The target is a phage gp6-like head-tail connector protein from Intestinimonas butyriciproducens, possibly a single domain of it. The binding site lies mostly on helices, with some neighbouring loops, and the binder is a 120-residue nanobody.

Target sequence: MDADKLARLKAYMHAEDEEDGLLCSLYEAAVTYLSGAGISDTPARASLYELAAFGLTLGYYDEMRRTDQDNPRVEENPALRRIINQLKLGEPGVL

Starting nanobody: QVKLQQSGGGLVQPGGSLRLSCAASESISDINLWGWYRQAPGNQRELVATISSSGTTNYADSVKGRFTISRDNAKNTVYLQMNNLEPGDTAVYYCNLFDLSGGPRVPKYWGQGTQVTVSS

Backbone model:
Amino acid sequence: MDADKLARLKAYMHAEDEEDGLLCSLYEAAVTYLSGAGISDTPARASLYELAAFGLTLGYYDEMRRTDQDNPRVEENPALRRIINQLKLGEPGVL
Amino acid sequence: QVKLQQSGGGLVQPGGSLRLSCAASESISDINLWGWYRQAPGNQRELVATISSSGTTNYADSVKGRFTISRDNAKNTVYLQMNNLEPGDTAVYYCNLFDLSGGPRVPKYWGQGTQVTVSS
């Protein structure tokens, strides 16, 4: 994960500097999921793709900080769901 | 259902060392995150260390240089090596495992907790 992207992620999440390793780990998981879902990171879609990857990363981060009980899953974030769905509809070969 | 079983812990003098272990009852996806948390009496549970499936680690400032997280994927186990223990490290330690392969779905699993007491 390059330094510019990490800086944008930290700004998006309001994250502290001491968590860079954690944020990189969560971001890599988000990108791996999107790749496995058939979602491509292309120049034409770079901003929307980044919002999806960052949104997943924030959801993972929030879920791991919930330590007192089970909470709603990341999948229940309506804004993130809309972004992922829009990316899927833009892929070649989408039903 | 995945269960996490913790072992290790106990009573130790200041400056001592302990190694905590946490084993999952079955393997999960290749994309996961292990964590160690701790909770002292009267405090919120706090994150201590994490290790990703790629081996990337992160530590709370209070334990950097003293604690080391590691994993053994063949045994579905995470470890926390705690060195130069201080009375302020006294807490119940919990392991945690996040399955990150489902994207918006993030199953998480907690261990039962292990007491660590550092007293002179």

Residues are numbered sequentially along each chain, not by an antibody scheme, and every mutation is in the nanobody. All structures and outcomes here are computed predictions, plausible but unverified by measurement.

## Trial 1: CDR3

Pro107 has no steady contact with the target. Is it correct to say that Pro107Glu outperforms the starting design?

Prediction: Correct; it should bind better, and it is carried forward. Glu107 only grazes target Pro72, while the binder's Val106 and Lys108 lose packing against target Glu63. The contacts do not explain the gain, though removing a rigid proline may let the loop settle differently.

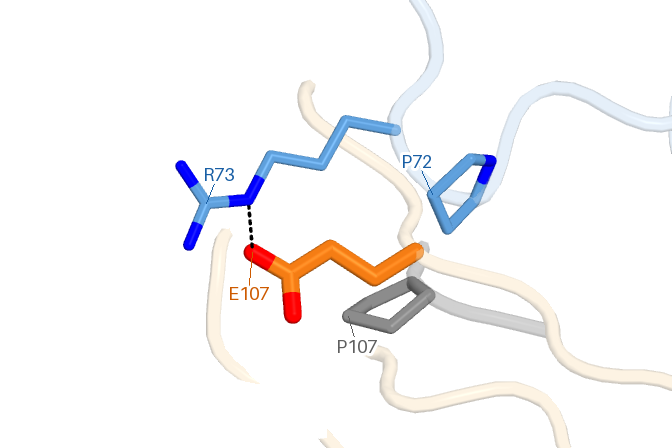
Pro107Glu near target Pro72 and Arg73, with the old side chain gray, the new one orange and target residues blue. Only one of the repeated predictions is pictured each time, with dashes for its possible hydrogen bonds; the text follows the consensus of the predictions, so the two can differ.

## Trial 2: CDR3

Leu100 rests on target Ala29 and Tyr60, the Gly103 backbone hydrogen-bonds to that tyrosine, and Glu107 grazes target Pro72. Might Leu100Phe, Gly103Pro and Glu107Trp together bind more poorly than the best design so far?

Prediction: Yes, poorer binding is expected. Phe100 keeps leucine's partners and Trp107 leans on target Pro72. Pro103 meets target Tyr33 but loses the hydrogen bond, a possible cause that this combination cannot isolate.

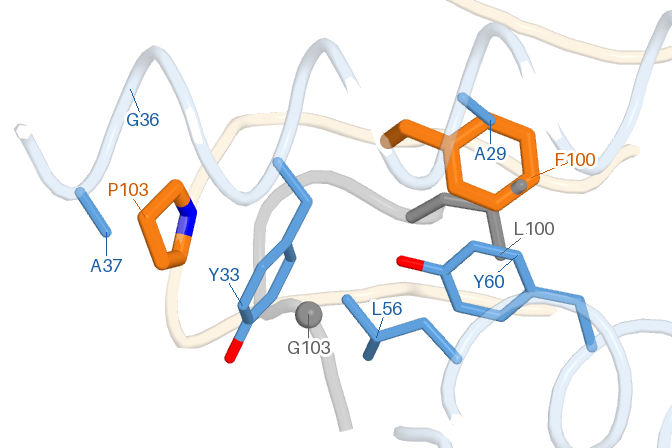
Leu100Phe and Gly103Pro among target Ala29, Tyr33, Leu56 and Tyr60.

## Trial 3: CDR2 and CDR3

Thr56 brushes target Gly21, Ser25 and Glu28, Ser101 brushes target Tyr33, and Val106 sits against target Tyr60 and Val74. Does a variant with Thr56Tyr, Ser101Ile and Val106Phe bind better or worse?

Prediction: Worse; modelled binding drops. Tyr56 lies against target Gly21 and Ser25, and Ile101 stays peripheral. Phe106 reaches target Glu63 but loses valine's backbone hydrogen bond with target Val74. The larger side chains may displace the binder.

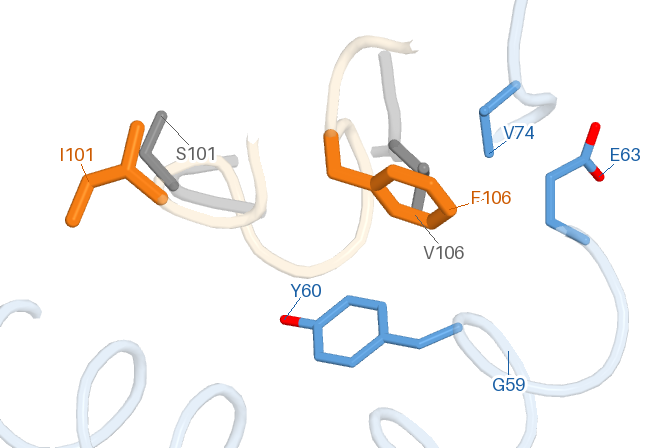
Val106Phe and Ser101Ile, with target Tyr60, Glu63 and Val74.

## Trial 4: CDR3

Gly103 bonds through its backbone to target Tyr60, and Glu107 skims target Pro72. Is Gly103Asn with Glu107Phe beneficial, detrimental or neutral?

Prediction: Strongly detrimental. Asn103 loses the bond, Phe107 finds no steady partner, and the binder's Pro104 leaves target Tyr33 and Leu56. The loop may need glycine's backbone freedom, although either mutation could contribute.

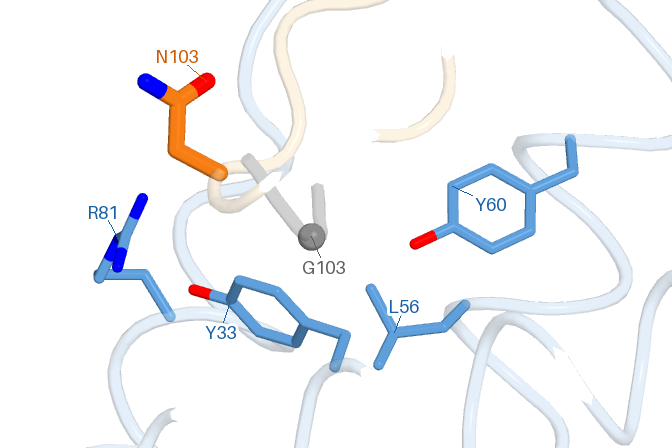
Gly103Asn near target Tyr33, Leu56 and Tyr60.

## Trial 5: CDR3

Leu100 lies against target Ala29 and Tyr60. Is it correct to say that Leu100Thr outperforms the best design so far?

Prediction: Incorrect; performance is on par, and leucine stays. Thr100 touches the same residues, suggesting that a smaller, partly polar side chain can cover this patch.

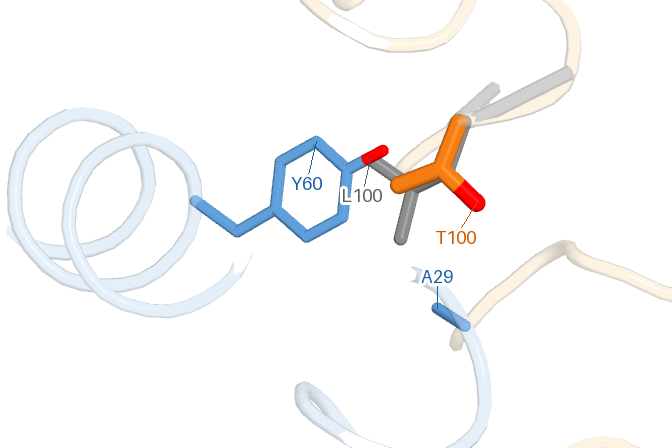
Leu100Thr beside target Ala29 and Tyr60.

## Trial 6: CDR1 and CDR3

Leu33 contacts target Met64, Leu100 contacts target Ala29 and Tyr60, and Tyr109 contacts target Pro72. Might Leu33Ser, Leu100Arg and Tyr109Phe together bind more poorly?

Prediction: Yes, far poorer binding is expected. The variant cannot be placed reliably on the target, so its contacts are unknown. Trading both leucines for polar or charged residues plausibly weakens the hydrophobic centre of the interface.

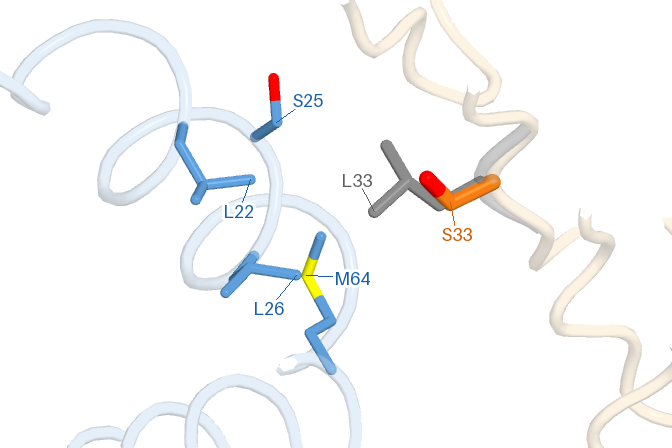
Leu33Ser, laid onto the earlier design's pose, near target Leu22, Ser25, Leu26 and Met64.

## Trial 7: CDR3

Leu100 covers target Ala29 and Tyr60, while Arg105 lightly touches target Val74 and Glu76. Does Leu100Gly with Arg105Pro bind better or worse?

Prediction: Much worse; computed binding drops sharply. Gly100 makes a backbone hydrogen bond to target Tyr60, but the binder's Gly103 loses its own. Pro105 only skims target Glu63 and Arg73. Removing one side chain and stiffening the backbone nearby probably reshapes the loop.

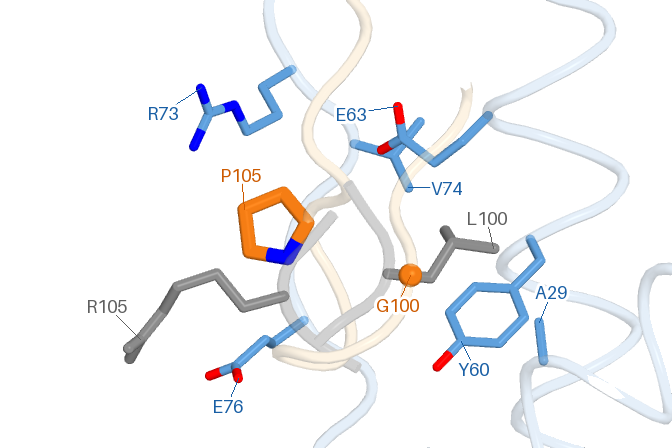
Leu100Gly and Arg105Pro, with target Ala29, Tyr60, Glu63, Arg73 and Val74.

## Trial 8: CDR3

Leu100 sits on target Ala29 and Tyr60, and Ser101 grazes target Tyr33. Is Leu100Ile with Ser101Gly beneficial, detrimental or neutral?

Prediction: Detrimental. Both new residues keep the old partners, so the contacts do not explain the decline. Since the similarly branched threonine is tolerated at 100, extra flexibility from Gly101 is one possibility.

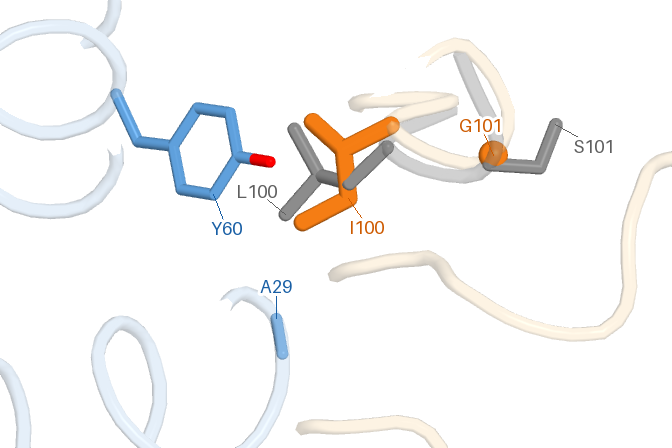
Leu100Ile and Ser101Gly, with target Ala29 and Tyr60.

## Trial 9: CDR3

Gly103 hydrogen-bonds to target Tyr60, and Pro104 nestles among target Tyr33, Leu56, Glu76, Leu80 and Ile84. Is it correct to say that Gly103Pro with Pro104Glu outperforms the best design so far?

Prediction: Incorrect; it underperforms by a wide margin. Pro103 takes over contact with target Tyr33 and Leu56 but loses the hydrogen bond, and Glu104 forms a salt bridge with target Arg81. That charge pair apparently cannot replace the original fit in a largely hydrophobic pocket.

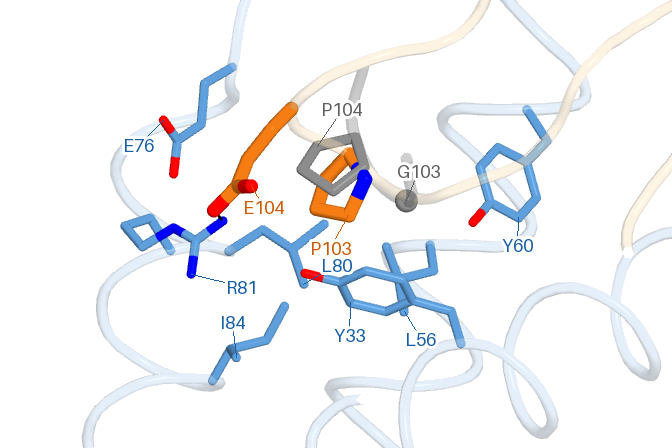
Pro104Glu and Gly103Pro, with the old binder laid onto the new pose, near target Tyr33, Leu56, Tyr60 and Arg81.

## Trial 10: CDR2 and CDR3

Thr56 skims target Gly21, Ser25 and Glu28, and Leu100 contacts target Ala29 and Tyr60. Lys108 forms a salt bridge with target Glu63 and hydrogen-bonds to the target backbone. Might Thr56Ile, Leu100Met and Lys108Gln together bind more poorly?

Prediction: No; the variant should bind better, and all three mutations are carried forward. Ile56 settles against target Gly21 and Cys24, and the longer Met100 reaches target Leu26 as well. Gln108 gives up the salt bridge, and several framework contacts disappear. Better hydrophobic packing may outweigh these losses, but no single mutation can be credited.

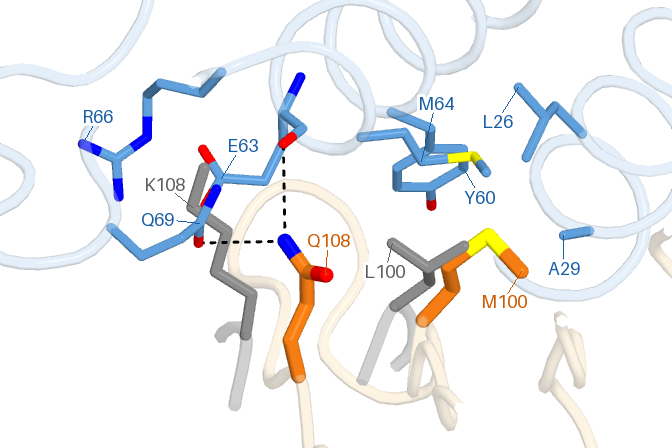
Lys108Gln and Leu100Met, with target Leu26, Ala29, Tyr60, Glu63 and Arg66.

## Trial 11: CDR1 and CDR3

Leu33 rests against target Met64, and Gly102 brushes target Tyr33. Does Leu33Ile with Gly102Arg bind better or worse than the best design so far?

Prediction: Neither; it is about the same, and the pair is not kept. Ile33 shifts to target Ser25 and Leu26, while Arg102 stays at the margin. A similarly sized aliphatic residue seems to offer equivalent packing at 33.

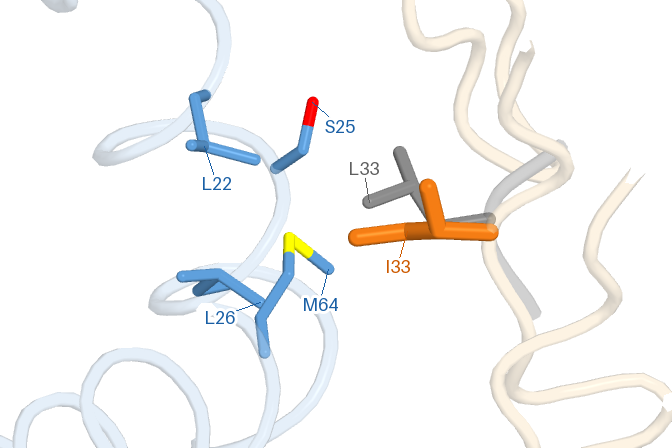
Leu33Ile among target Leu22, Ser25, Leu26 and Met64.

## Trial 12: CDR1 and CDR2

Ile31 touches target Ala29, Thr32 and Tyr33, and Asn58 hydrogen-bonds to the backbone of target Gly21 and Leu22. Is Ile31Asn with Asn58Gln beneficial, detrimental or neutral?

Prediction: Beneficial, and both are carried forward. Asn31 stays against target Ala29 and Thr32 and adds a hydrogen bond to the Ala29 backbone. Gln58 keeps asparagine's bonds and extends to the backbone of target Glu18. The binder's Pro104 also gains a backbone bond with target Glu75. Amides suit exposed backbone, which may explain the joint gain.

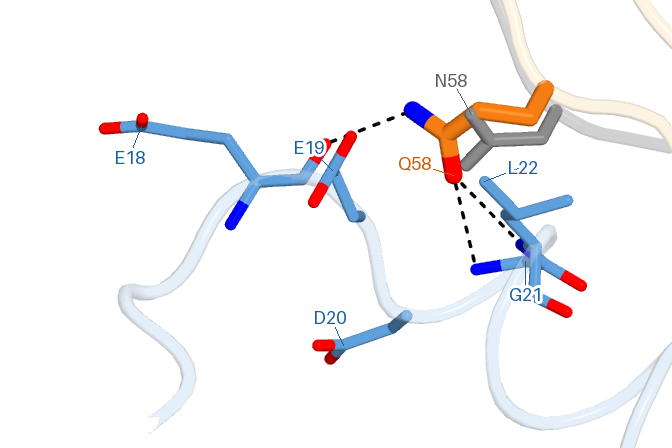
Asn58Gln along target Glu18, Glu19, Gly21 and Leu22.

## Trial 13: CDR2

Ile56 lies against target Gly21. Is it correct to say that Ile56Trp outperforms the best design so far?

Prediction: Incorrect; performance is on par, and isoleucine stays. Trp56 moves onto target Cys24 and Ser25. This spot appears open enough to accept bulk without rewarding it.

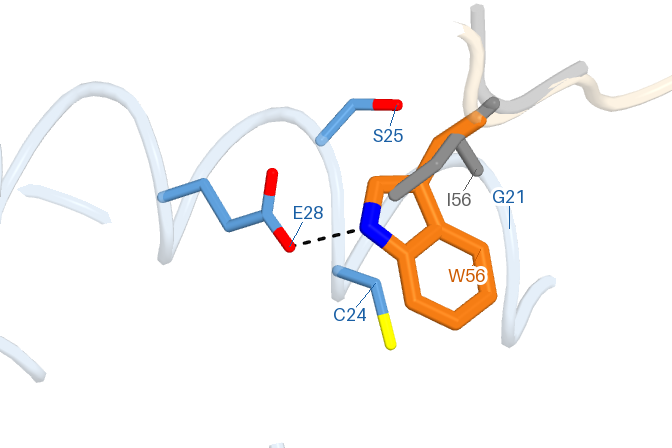
Ile56Trp beside target Gly21, Cys24 and Ser25.

## Trial 14: CDR3

The Gly103 backbone hydrogen-bonds to target Tyr60. Might Gly103Leu bind more poorly?

Prediction: Yes, poorer binding is expected. Leu103 leans on target Tyr33 but loses that bond, and the binder's Pro104 loses both its Tyr33 contact and its backbone bond with target Glu75. This lone mutation supports the idea that a side chain here distorts the loop.

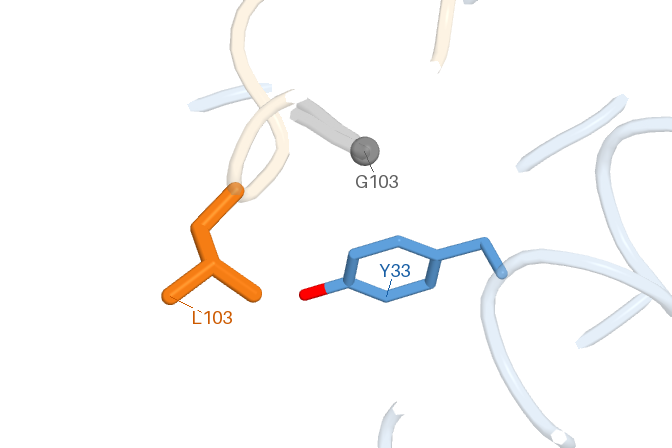
Gly103Leu beside target Tyr33, with the old binder laid onto the new pose.

## Trial 15: All three CDRs

Leu33 meets target Met64, Ile56 meets target Gly21, and Ser101 skims target Tyr33. Does a variant with Leu33Gln, Ile56Thr and Ser101Trp bind better or worse?

Prediction: Much worse; modelled binding falls steeply. Thr56 and Trp101 keep the old partners, while Gln33 only brushes target Leu22, Ser25, Leu26 and Met64. A polar amide in these mostly nonpolar surroundings is a plausible cause, though not isolated.

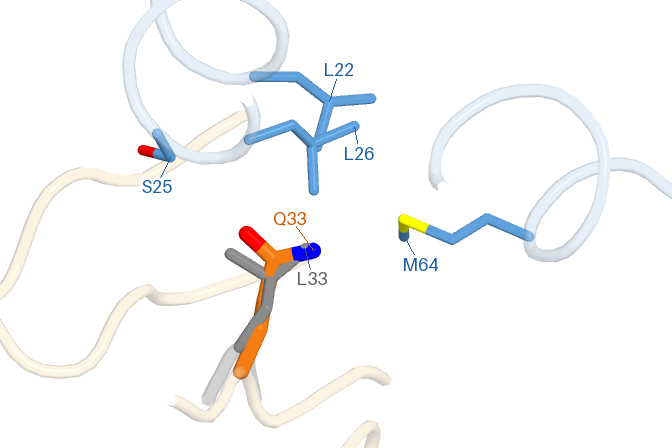
Leu33Gln among target Leu22, Ser25, Leu26 and Met64.

## Trial 16: CDR1

Leu33 sits against target Met64. Is Leu33Phe beneficial, detrimental or neutral?

Prediction: Strongly detrimental. Phe33 touches target Leu26 as well as Met64, but the binder's Met100 loses Leu26 and its Pro104 separates from target Glu75. The ring probably crowds CDR3, so size seems to matter here as well as hydrophobicity.

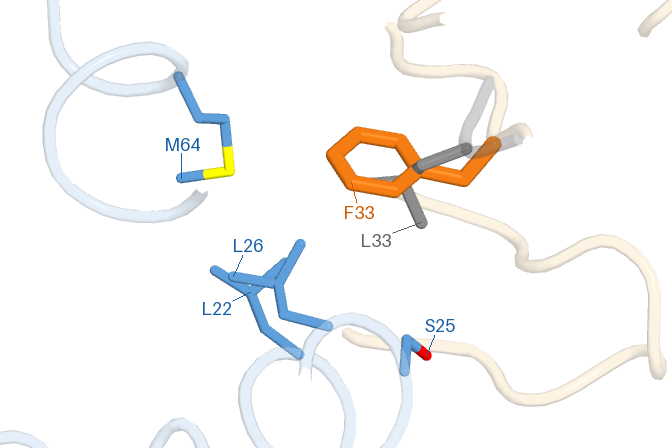
Leu33Phe with target Leu22, Ser25, Leu26 and Met64.

## Trial 17: CDR3

Val106 rests on target Tyr60 and Glu63. Is it correct to say that Val106Arg outperforms the best design so far?

Prediction: Incorrect; it underperforms. Arg106 gains a salt bridge with target Glu63 and a hydrogen bond to the target's Gly59 backbone, but the binder's Pro104 loses its hold on target Glu75. The long side chain may pull the loop out of position.

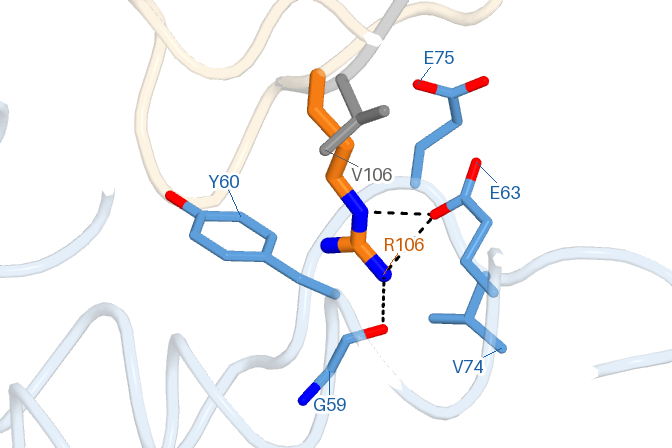
Val106Arg with target Gly59, Tyr60, Glu63 and Glu75.

## What the predictions favor

The best design overall comes from trial 12 and carries Ile31Asn, Thr56Ile, Asn58Gln, Leu100Met, Pro107Glu and Lys108Gln. It is predicted to bind far better than the starting nanobody, with a confidently modelled interface.

Final sequence: QVKLQQSGGGLVQPGGSLRLSCAASESISDNNLWGWYRQAPGNQRELVATISSSGITQYADSVKGRFTISRDNAKNTVYLQMNNLEPGDTAVYYCNLFDMSGGPRVEQYWGQGTQVTVSS

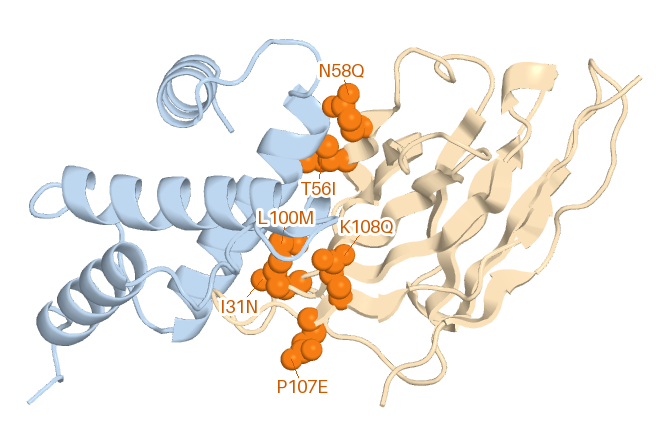
The final complex, with the target pale blue, the binder pale orange and side chains that differ from the start as orange spheres.

CDR3 carries much of the interface, gathered around target Tyr60. The predictions favor glycine at binder position 103 for its backbone hydrogen bond, proline at 104 against target Tyr33 and Leu56, and a compact valine at 106. Position 100 needs a side chain over target Ala29 and Tyr60: methionine features in the best design, though leucine and threonine also serve. Phe98, never varied, covers target Tyr60, Glu63 and Met64, and glutamate is preferred to proline at 107.

Outside CDR3, the predictions favor a medium aliphatic residue at binder position 33, and amides at 31 and 58, tested as a pair, that reach the target's backbone. Position 56 accepts either isoleucine or tryptophan.

They disfavor any of the tested side chains at 103, an aromatic ring at 33 and, with less certainty, polar residues at 33, glycine or arginine at 100, and glutamate at 104. New salt bridges do not appear to repay a disturbed CDR3.